# Side-chain substitutions in a minibinder against the antitoxin HigA

The target was HigA, the antitoxin of a bacterial toxin–antitoxin pair. The site considered here comprised its N-terminal loop and neighbouring helices and loops, which offered a mixture of nonpolar side chains, charged groups and accessible backbone.

Target sequence: MTRMYNPPHPGEVLRDGVFTDTGITVTDFADRLGVTRVTLSRVLNSKSGISADMAVRLAAALGGSAESWLTMQNAYDLWQAEKALKRQVAKIEPLKIAA

The binder was a helical miniprotein of 69 residues that initially had no reliable placement on HigA.

Starting sequence: ENEEEFYEKYAKPFFSFLIEPFEKGRKVSELDFEIRKKFLRSFLKHYGFSDEEIEEYLKEFEKLYKKGQ

Here is the predicted structure of the unmutated complex.
């Protein structure tokens, strides 16, 4: 079977890593991050992306770099945009600039 | 082809996130390592890797953890 190259929303990865079988609650992790439970829940349910502010908080809590979270978010966003805009982009003519 | 684009766009940033503490020589707690294993499992599962393939990647990841203490 051909592998899917659809990047997951970073919130799905975060949910699976932090909350699946860890005993950590959304409320406890939101408190640790210094954000509201609603703010975190929106990310975990793919209703909001990972902002730079959230990426910094996640790096502080989980280690690694904020840039890694933003790169994952960018990958997801670009794939979604490329898929959604495929026909529109095909109509865009490259600029022809004489040097 | 698409495999090279997959590595550059999607896999490379994620693997960099997972291994960065080990590359920088930072100590990784057992809880942190368990969470990172779950991140790896989730990522590979979303991209359609088999359970057997995932276990092979987890074995390699565990080698990195033990090497870094």
């Amino acid at each position: 079977m051909t592998r899917m190259y659809n990047p997951p929303h970073p919130g799905e990865v975060l949910r699976d890593g932090v909350f699946t079988d860890t005993g950590i609650t959304v409320t406890d992790f939101a408190d640790r991050l210094g954000v509201t439970r609603v703010t975190l829940s929106r990310v975990l349910n793919s209703k909001s992306g990972i902002s730079a502010d959230m990426a910094v908080r996640l790096a502080a809590a989980l280690g690694g770099s904020a840039e890694s979270w933003l790169t994952m978010q960018n990958a997801y966003d670009l794939w979604q945009a490329e898929k959604a805009l495929k026909r529109q982009v095909a109509k865009i003519e490259p600029l022809k600039i004489a040097a | 082809e698409n495999e090279e684009e997959f590595y550059e766009k999607y896999a490379k940033p994620f693997f960099s996130f997972l291994i960065e503490p080990f590359e920088k020589g930072r100590k990784v707690s057992e809880l942190d390592f368990e969470i990172r294993k779950k991140f790896l499992r989730s990522f590979l599962k979303h991209y359609g890797f088999s359970d057997e393939e995932i276990e092979e990647y987890l074995k390699e990841f565990e080698k990195l953890y033990k090497k870094g203490q």

All structures and changes in binding were predicted by computation, and none was confirmed by experiment. Each variant was made from, and compared with, the best design so far, called the incumbent. Residues of HigA are marked as target residues; all others belong to the binder.

## 1. Y47→F

With Y47→F, predicted binding remained about level with that of the starting design. The substitution removed the hydroxyl from an aromatic ring in the binder's second helix. Neither design could be placed confidently, so contacts could not be compared, and tyrosine was retained.

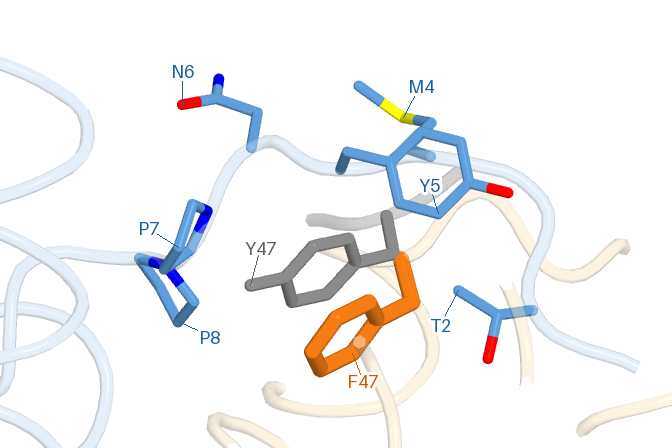
Y47→F beside target M4, Y5, P7 and P8, with the old side chain gray, the new one orange and target residues blue. The close-ups each come from a single predicted structure, whose polar contacts are dashed; the text follows the consensus of the predictions, so the two can differ.

## 2. Y47→V

The prediction for Y47→V was likely no change in binding. The small, branched valine rested against target Y5, and its backbone hydrogen-bonded to that of target M4. Such a bond requires no particular side chain, and these contacts brought no clear advantage. Valine was not kept.

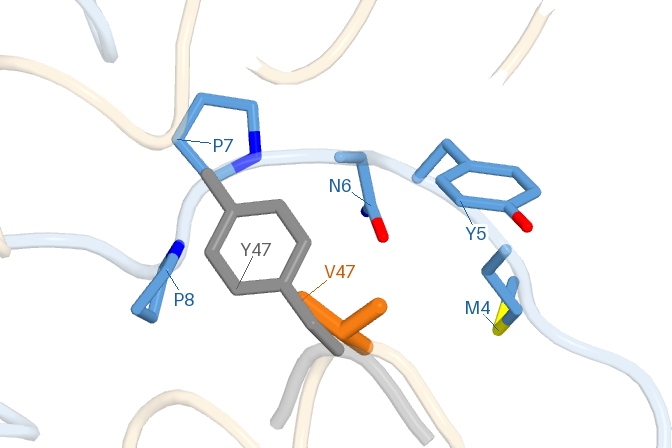
Y47→V beside the target segment from M4 to P8.

## 3. K9→R/F17→Y

The pair K9→R/F17→Y roughly matched the incumbent in predicted binding. In the first helix, R9 formed a salt bridge with target E82. Y17 lay against target G64, S68, W69 and M72 and hydrogen-bonded to the backbone of target G63. Although chemically plausible, these contacts did not translate into a gain, and the starting design stood.

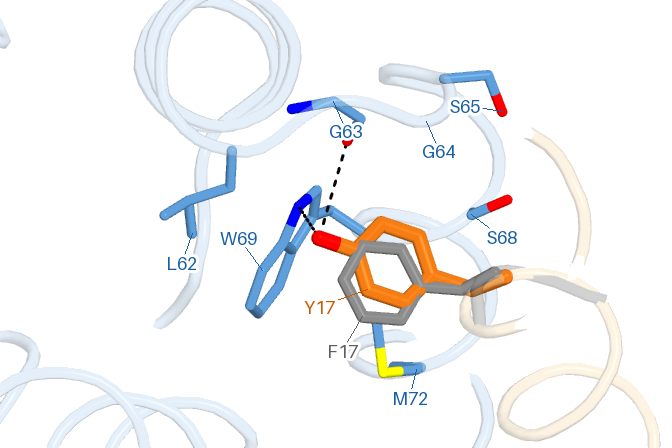
F17→Y among target G63, G64, S68, W69 and M72.

## 4. Y10→N/Y47→W

Y10→N/Y47→W yielded a binder expected to grip the target about as firmly as the incumbent. The first helix lost an aromatic ring while the second received a larger one. No dependable pose emerged to show what either did, and neither was adopted.

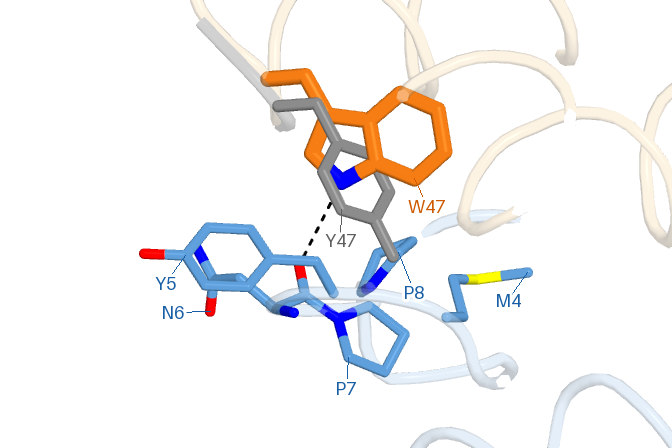
Y47→W near target M4, Y5, N6, P7 and P8.

## 5. E3→W/K38→L

According to the prediction, the E3→W/K38→L variant bound much as the incumbent did. Charged residues in the first and second helices became hydrophobic, yet the binder's placement remained uncertain. Extra nonpolar surface was apparently not enough, and the pair was dropped.

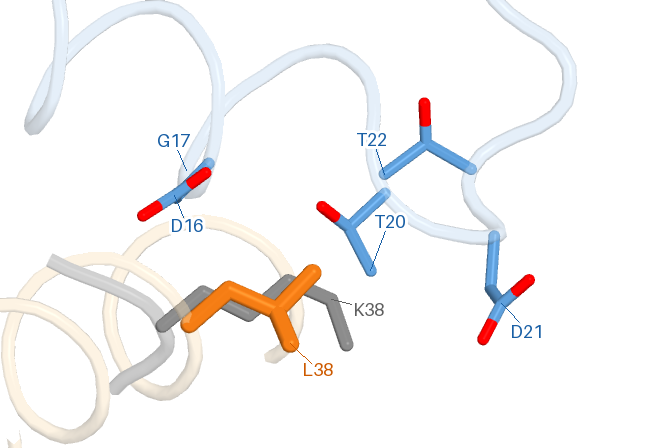
K38→L near target D16, G17, T20 and T22.

## 6. F39→I

As far as predicted binding went, F39→I was essentially neutral. Isoleucine, in the second helix, touched target V13 and G17. An aliphatic side chain was a reasonable match for this nonpolar helical surface, but the variant did not displace the starting design.

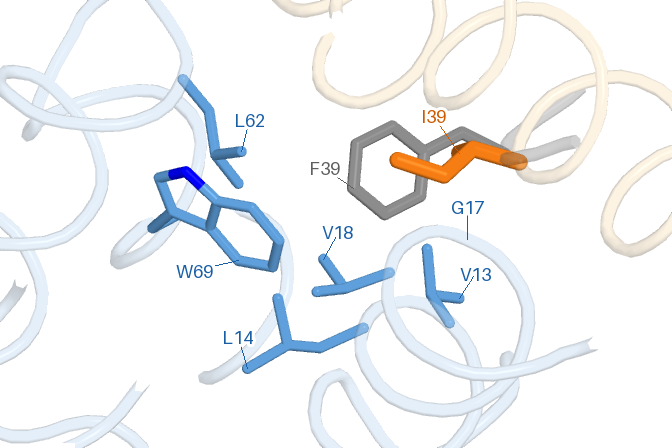
F39→I with target V13, L14, G17 and W69.

## 7. F39→M

With F39→M, predicted binding improved relative to the incumbent. Where the phenylalanine design had lacked a reliable pose, methionine settled against target V13 and W69. Because isoleucine had not helped, removing the ring was probably insufficient. Methionine's flexible, unbranched chain may have mattered because it reached the target tryptophan, which isoleucine had not. This variant became the incumbent.

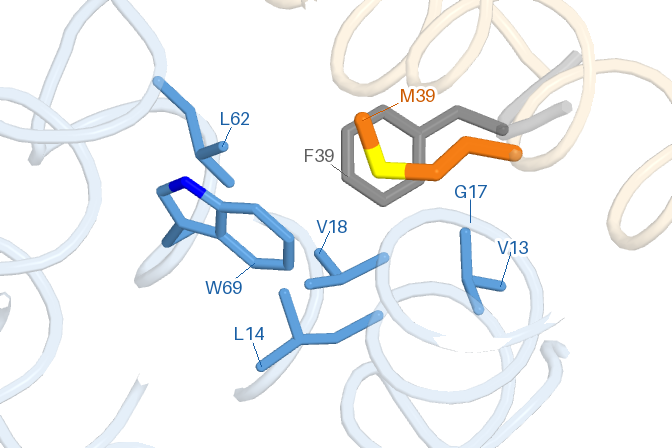
F39→M with target V13, L14, G17 and W69.

## 8. H46→K

For H46→K, the computed outcome was little or no change in binding. Histidine, in the second helix, had contacted target P7 and P8 and hydrogen-bonded to the backbone of target N6. Lysine instead lay along target P8 and E12 and formed a salt bridge with target D16. One polar interaction seemingly compensated for another, and H46 stayed.

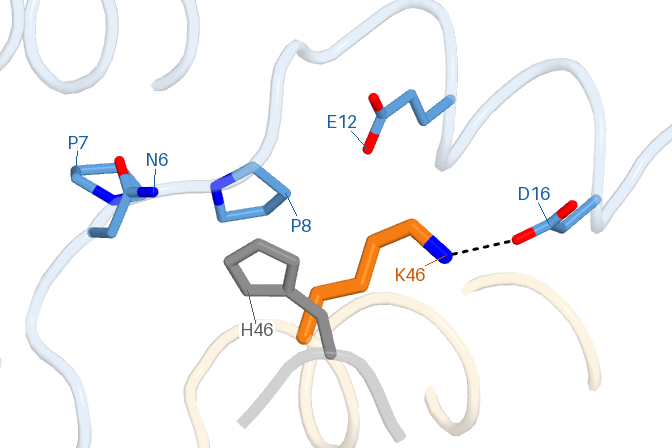
H46→K beside target N6, P7, P8, E12 and D16.

## 9. F14→Y/I35→L

The pair F14→Y/I35→L underperformed the incumbent in predicted binding. F14, in the first helix, had nestled against target V13 and M72, and I35, in the second, against target G17 and V18. The variant could no longer be placed with confidence. A hydroxyl in nonpolar surroundings or altered branching could have spoiled the fit, but their effects were not separated. Both were discarded.

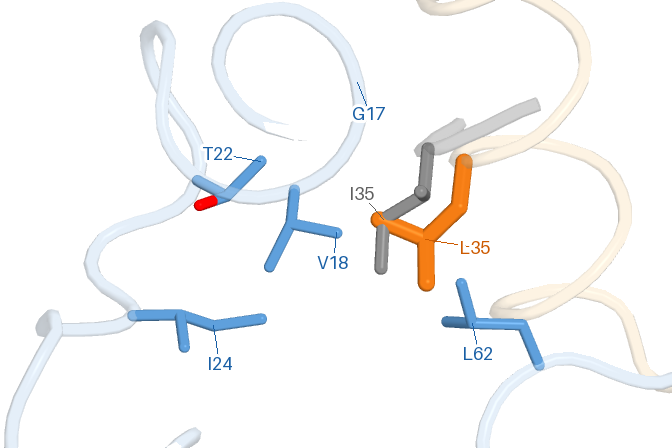
I35→L near target G17, V18, T22 and I24.

## 10. K38→N

K38→N yielded a binder predicted to grip the target more firmly than the incumbent. Lysine, in the second helix, had lain across target G17, T20 and T22. Asparagine stayed against target G17 and T20 and hydrogen-bonded to their backbones, while M39 gained contact with target L14. The short amide probably suited the backbone groups exposed where the target helix gave way to a loop. N38 was carried forward with M39.

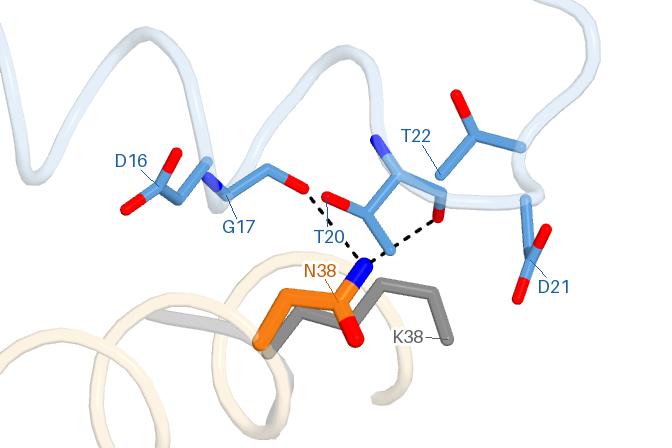
K38→N beside target G17, T20, D21 and T22.

## 11. I35→S

According to the prediction, the I35→S variant bound far worse than the incumbent. Isoleucine had covered target G17 and V18, whereas serine only grazed them and target T22. N38 also lost its packing against target T20. New contacts from P13 to target T2 and from R36 to the backbone of target G63 did not compensate. Serine was probably too small and polar for this patch, and I35 remained.

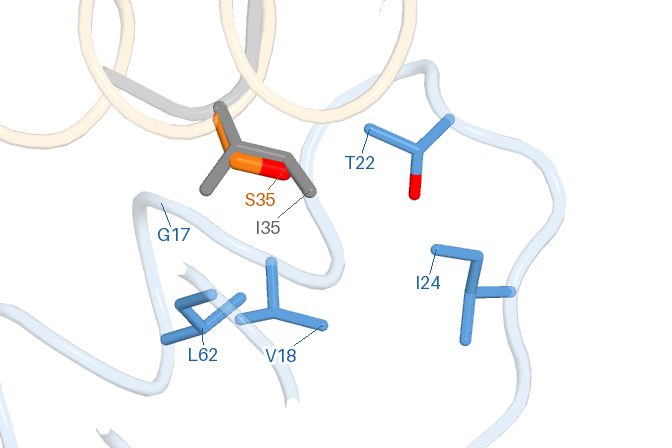
I35→S near target G17, V18 and T22.

## 12. F17→Y/Y47→W

For predicted binding, F17→Y/Y47→W was strongly beneficial. F17 had touched only target W69, while tyrosine also reached target S68 and M72. Y47 had rested on target Y5 and P8, while tryptophan spread across target R3, M4, P7 and P8 and hydrogen-bonded to the backbone of target N6. An indole offers both a broad face and a hydrogen-bond donor, which plausibly suited this loop.

Elsewhere, E3 gained a hydrogen bond to the backbone of target M1, Y7 met target M4, and K9 formed a salt bridge with target E82, although R36 lost its bond to the backbone of target L62. Neither substitution could be credited alone. Each had appeared in a neutral pair on the starting design, so the benefit apparently depended on the accompanying residues. Both entered the incumbent.

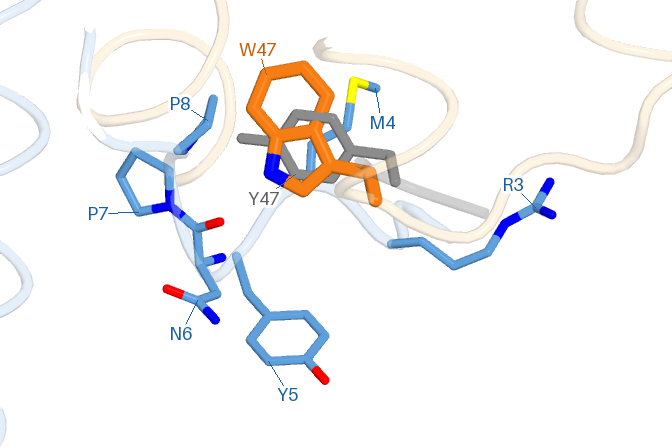
Y47→W beside target R3, M4, N6, P7 and P8.

## 13. E20→A

With E20→A, predicted binding deteriorated sharply. Glutamate, in the first helix, had hydrogen-bonded to target S68, whereas alanine made no lasting contact. The distant bond between E3 and target M1 also disappeared, suggesting that the carboxylate helped to position the whole helix. E20 was retained.

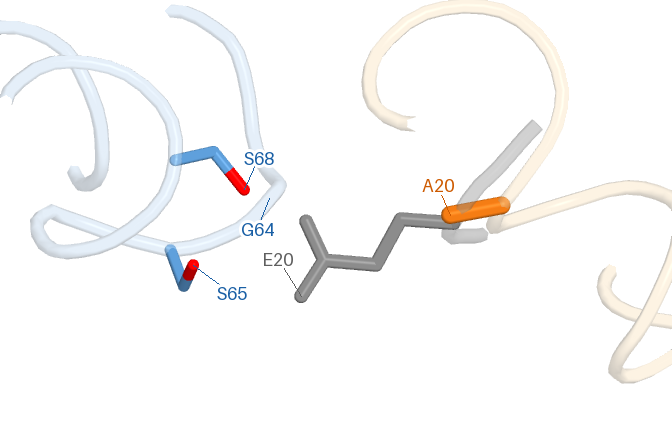
E20→A near target G64, S65 and S68.

## 14. E3→F/K9→R

The prediction for E3→F/K9→R was likely worse binding. E3 had touched target M1 and bonded to its backbone, and K9 had paired with target E82. Neither replacement held a persistent contact, even though arginine preserved the positive charge. F6, Y7 and Y10 also lost their packing against target Y5, M4 and P7, respectively. Contacts gained by M39 and W47 apparently could not offset this loosening of the first helix, and the incumbent stood.

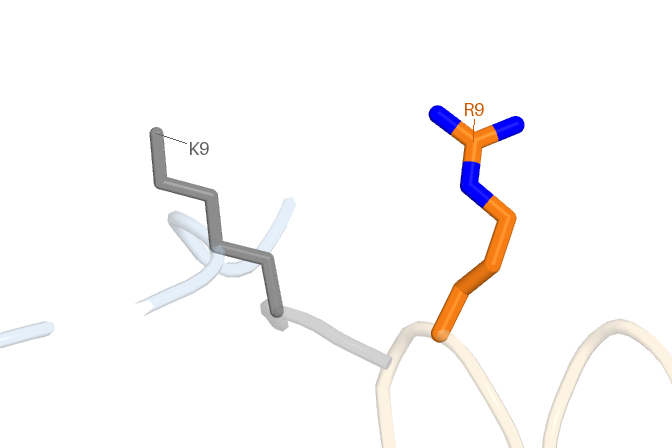
K9→R, with the old binder laid onto the new pose and no target residue close enough to draw.

## 15. E3→F/H46→K

The pair E3→F/H46→K fell far short of the incumbent in predicted binding. F3 merely brushed target R3 instead of bonding to target M1. K46 touched target P8 and E12, with neither histidine's backbone bond nor the salt bridge seen in variant 8. F6, Y7 and K9 also lost contacts. Since H46→K alone had been neutral, suspicion fell on F3, although that comparison involved an earlier incumbent. Neither was kept.

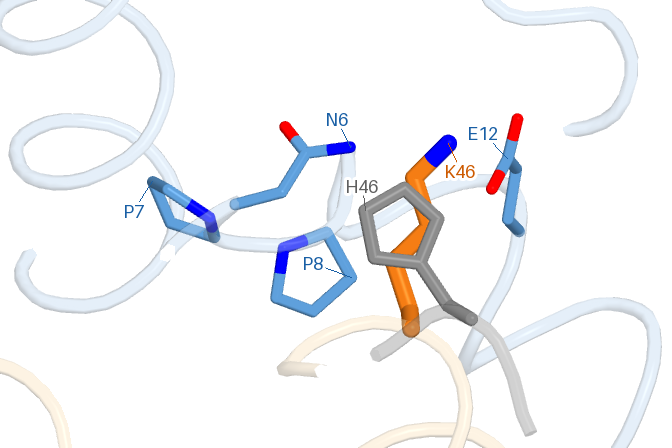
H46→K beside target N6, P7, P8 and E12.

## 16. Y10→E/W47→Y

Y10→E/W47→Y yielded a binder expected to grip the target far less firmly. Y10 had fitted among target P7, A75, L78 and W79 and hydrogen-bonded to target E82. Glutamate instead met target M4 and the backbone of target Y5, perhaps repelled by the acidic target E82. Y47 still engaged the target loop but lacked tryptophan's contacts with target R3, M4 and P7. Either loss of aromatic surface could have been responsible, and both substitutions were rejected.

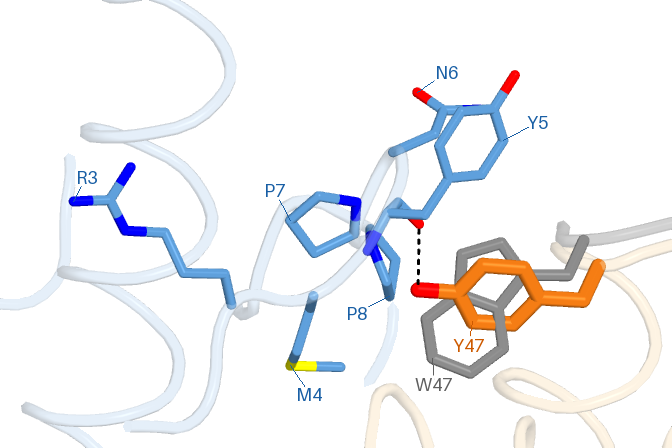
W47→Y beside the target segment from R3 to P8.

## 17. E3→F

According to the prediction, the E3→F variant bound far worse than the incumbent. Phenylalanine found no stable partner to replace target M1, and the contacts of Y7, K9 and Y10 with target M4, E82 and P7, respectively, were lost. This isolated E3→F as sufficient for a large decline, possibly because glutamate tethered the target's N-terminus beside the first helix. The contacts did not explain the milder decline when K9→R accompanied it. E3 stayed.

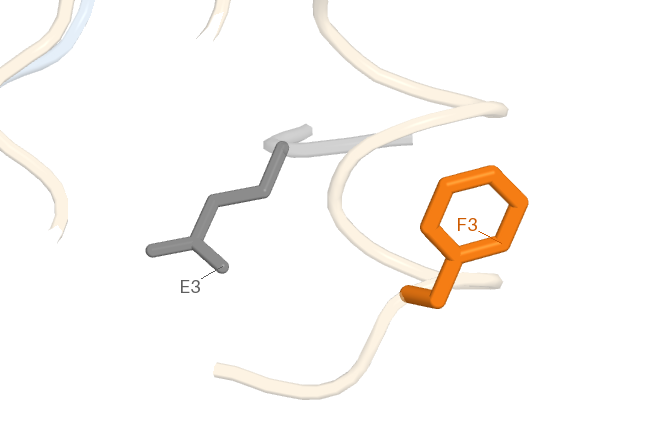
E3→F, with the old binder superimposed on the new pose and no target residue within drawing range.

## 18. K9→D/F15→S

As far as modelled binding went, K9→D/F15→S was highly detrimental. K9 had formed the salt bridge with target E82, and F15, also in the first helix, had pressed against target M4. Neither replacement maintained a contact, and neighbouring interactions rearranged, with E3 and Y7 losing their partners. Charge reversal and the loss of nonpolar bulk were both plausible causes. The pair was discarded.

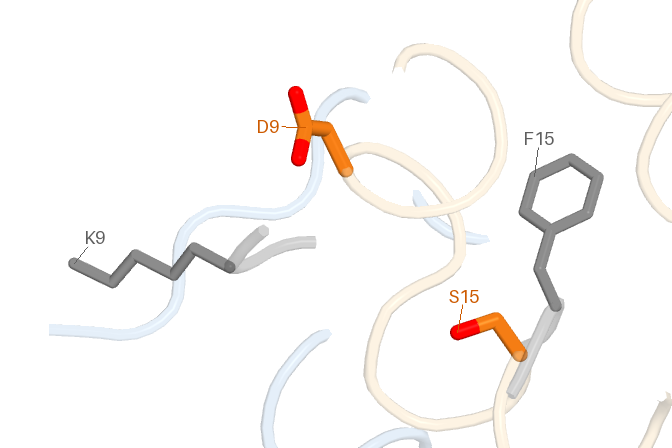
K9→D/F15→S, with the old binder overlaid on the new pose and no target residue near enough to show.

## 19. E3→F/F33→Y

With E3→F/F33→Y, predicted binding deteriorated greatly. Position 33, in the second helix, had no consistent target contact with either ring. Position 3 again released target M1, while Y7 lost target M4 and both K9 and Y10 lost their bonds to target E82. The result resembled E3→F alone, with no evident rescue by Y33, and the incumbent was unchanged.

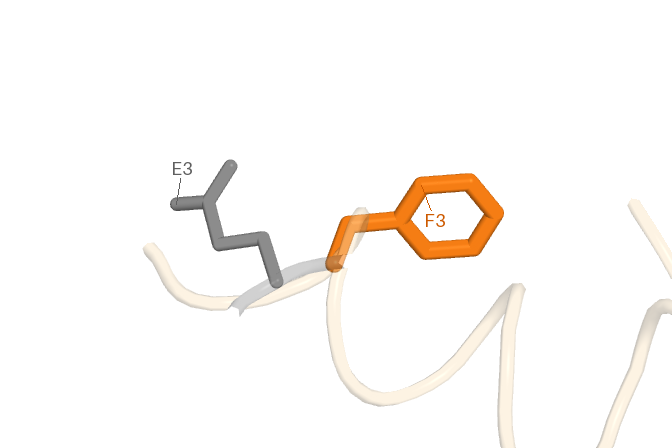
E3→F, with the old binder aligned to the new pose and no target residue close enough to appear.

## What the predictions favored

The best design was variant 12, carrying F17→Y/K38→N/F39→M/Y47→W. It had a confidently modelled interface and was predicted to bind far better than the starting design.

Final sequence: ENEEEFYEKYAKPFFSYLIEPFEKGRKVSELDFEIRKNMLRSFLKHWGFSDEEIEEYLKEFEKLYKKGQ

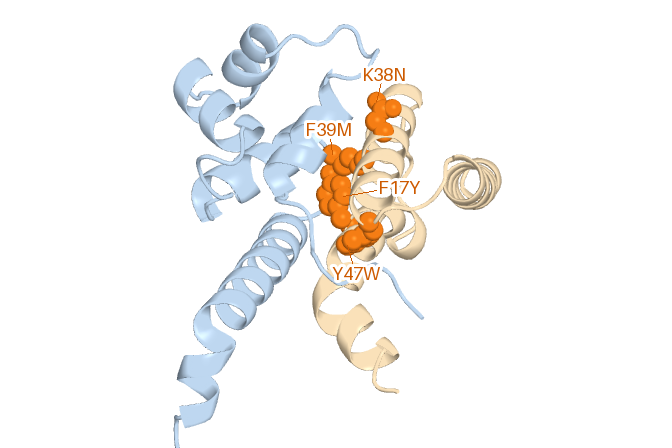
The final complex, with the target pale blue, the binder pale orange and side chains that differ from the start as orange spheres.

The predictions favored a nonpolar centre contributed by the binder's first two helices. Flexible M39 reached target V13, L14 and W69, branched I35 covered target G17 and V18, and F14 and F43 met target P8 and V13. Aromatic residues extended this surface: W47 along the target's N-terminal loop, Y17 beside target W69 and M72, and Y10 beside target L78 and W79. The case for these three rested on contacts and paired substitutions.

Around that centre, the predictions favored polar side chains with specific partners: glutamate at position 3 for the backbone of target M1, glutamate at 20 for target S68, and asparagine at 38 for the backbones of target G17 and T20. Lysine at 9, facing target E82, probably contributed too.

The clearest changes to avoid were phenylalanine at position 3, alanine at 20 and serine at 35, each sufficient for a large predicted loss. Paired substitutions also counselled against acidic residues at 9 or 10, smaller side chains in place of F15 or W47, and the seemingly conservative combination F14→Y/I35→L.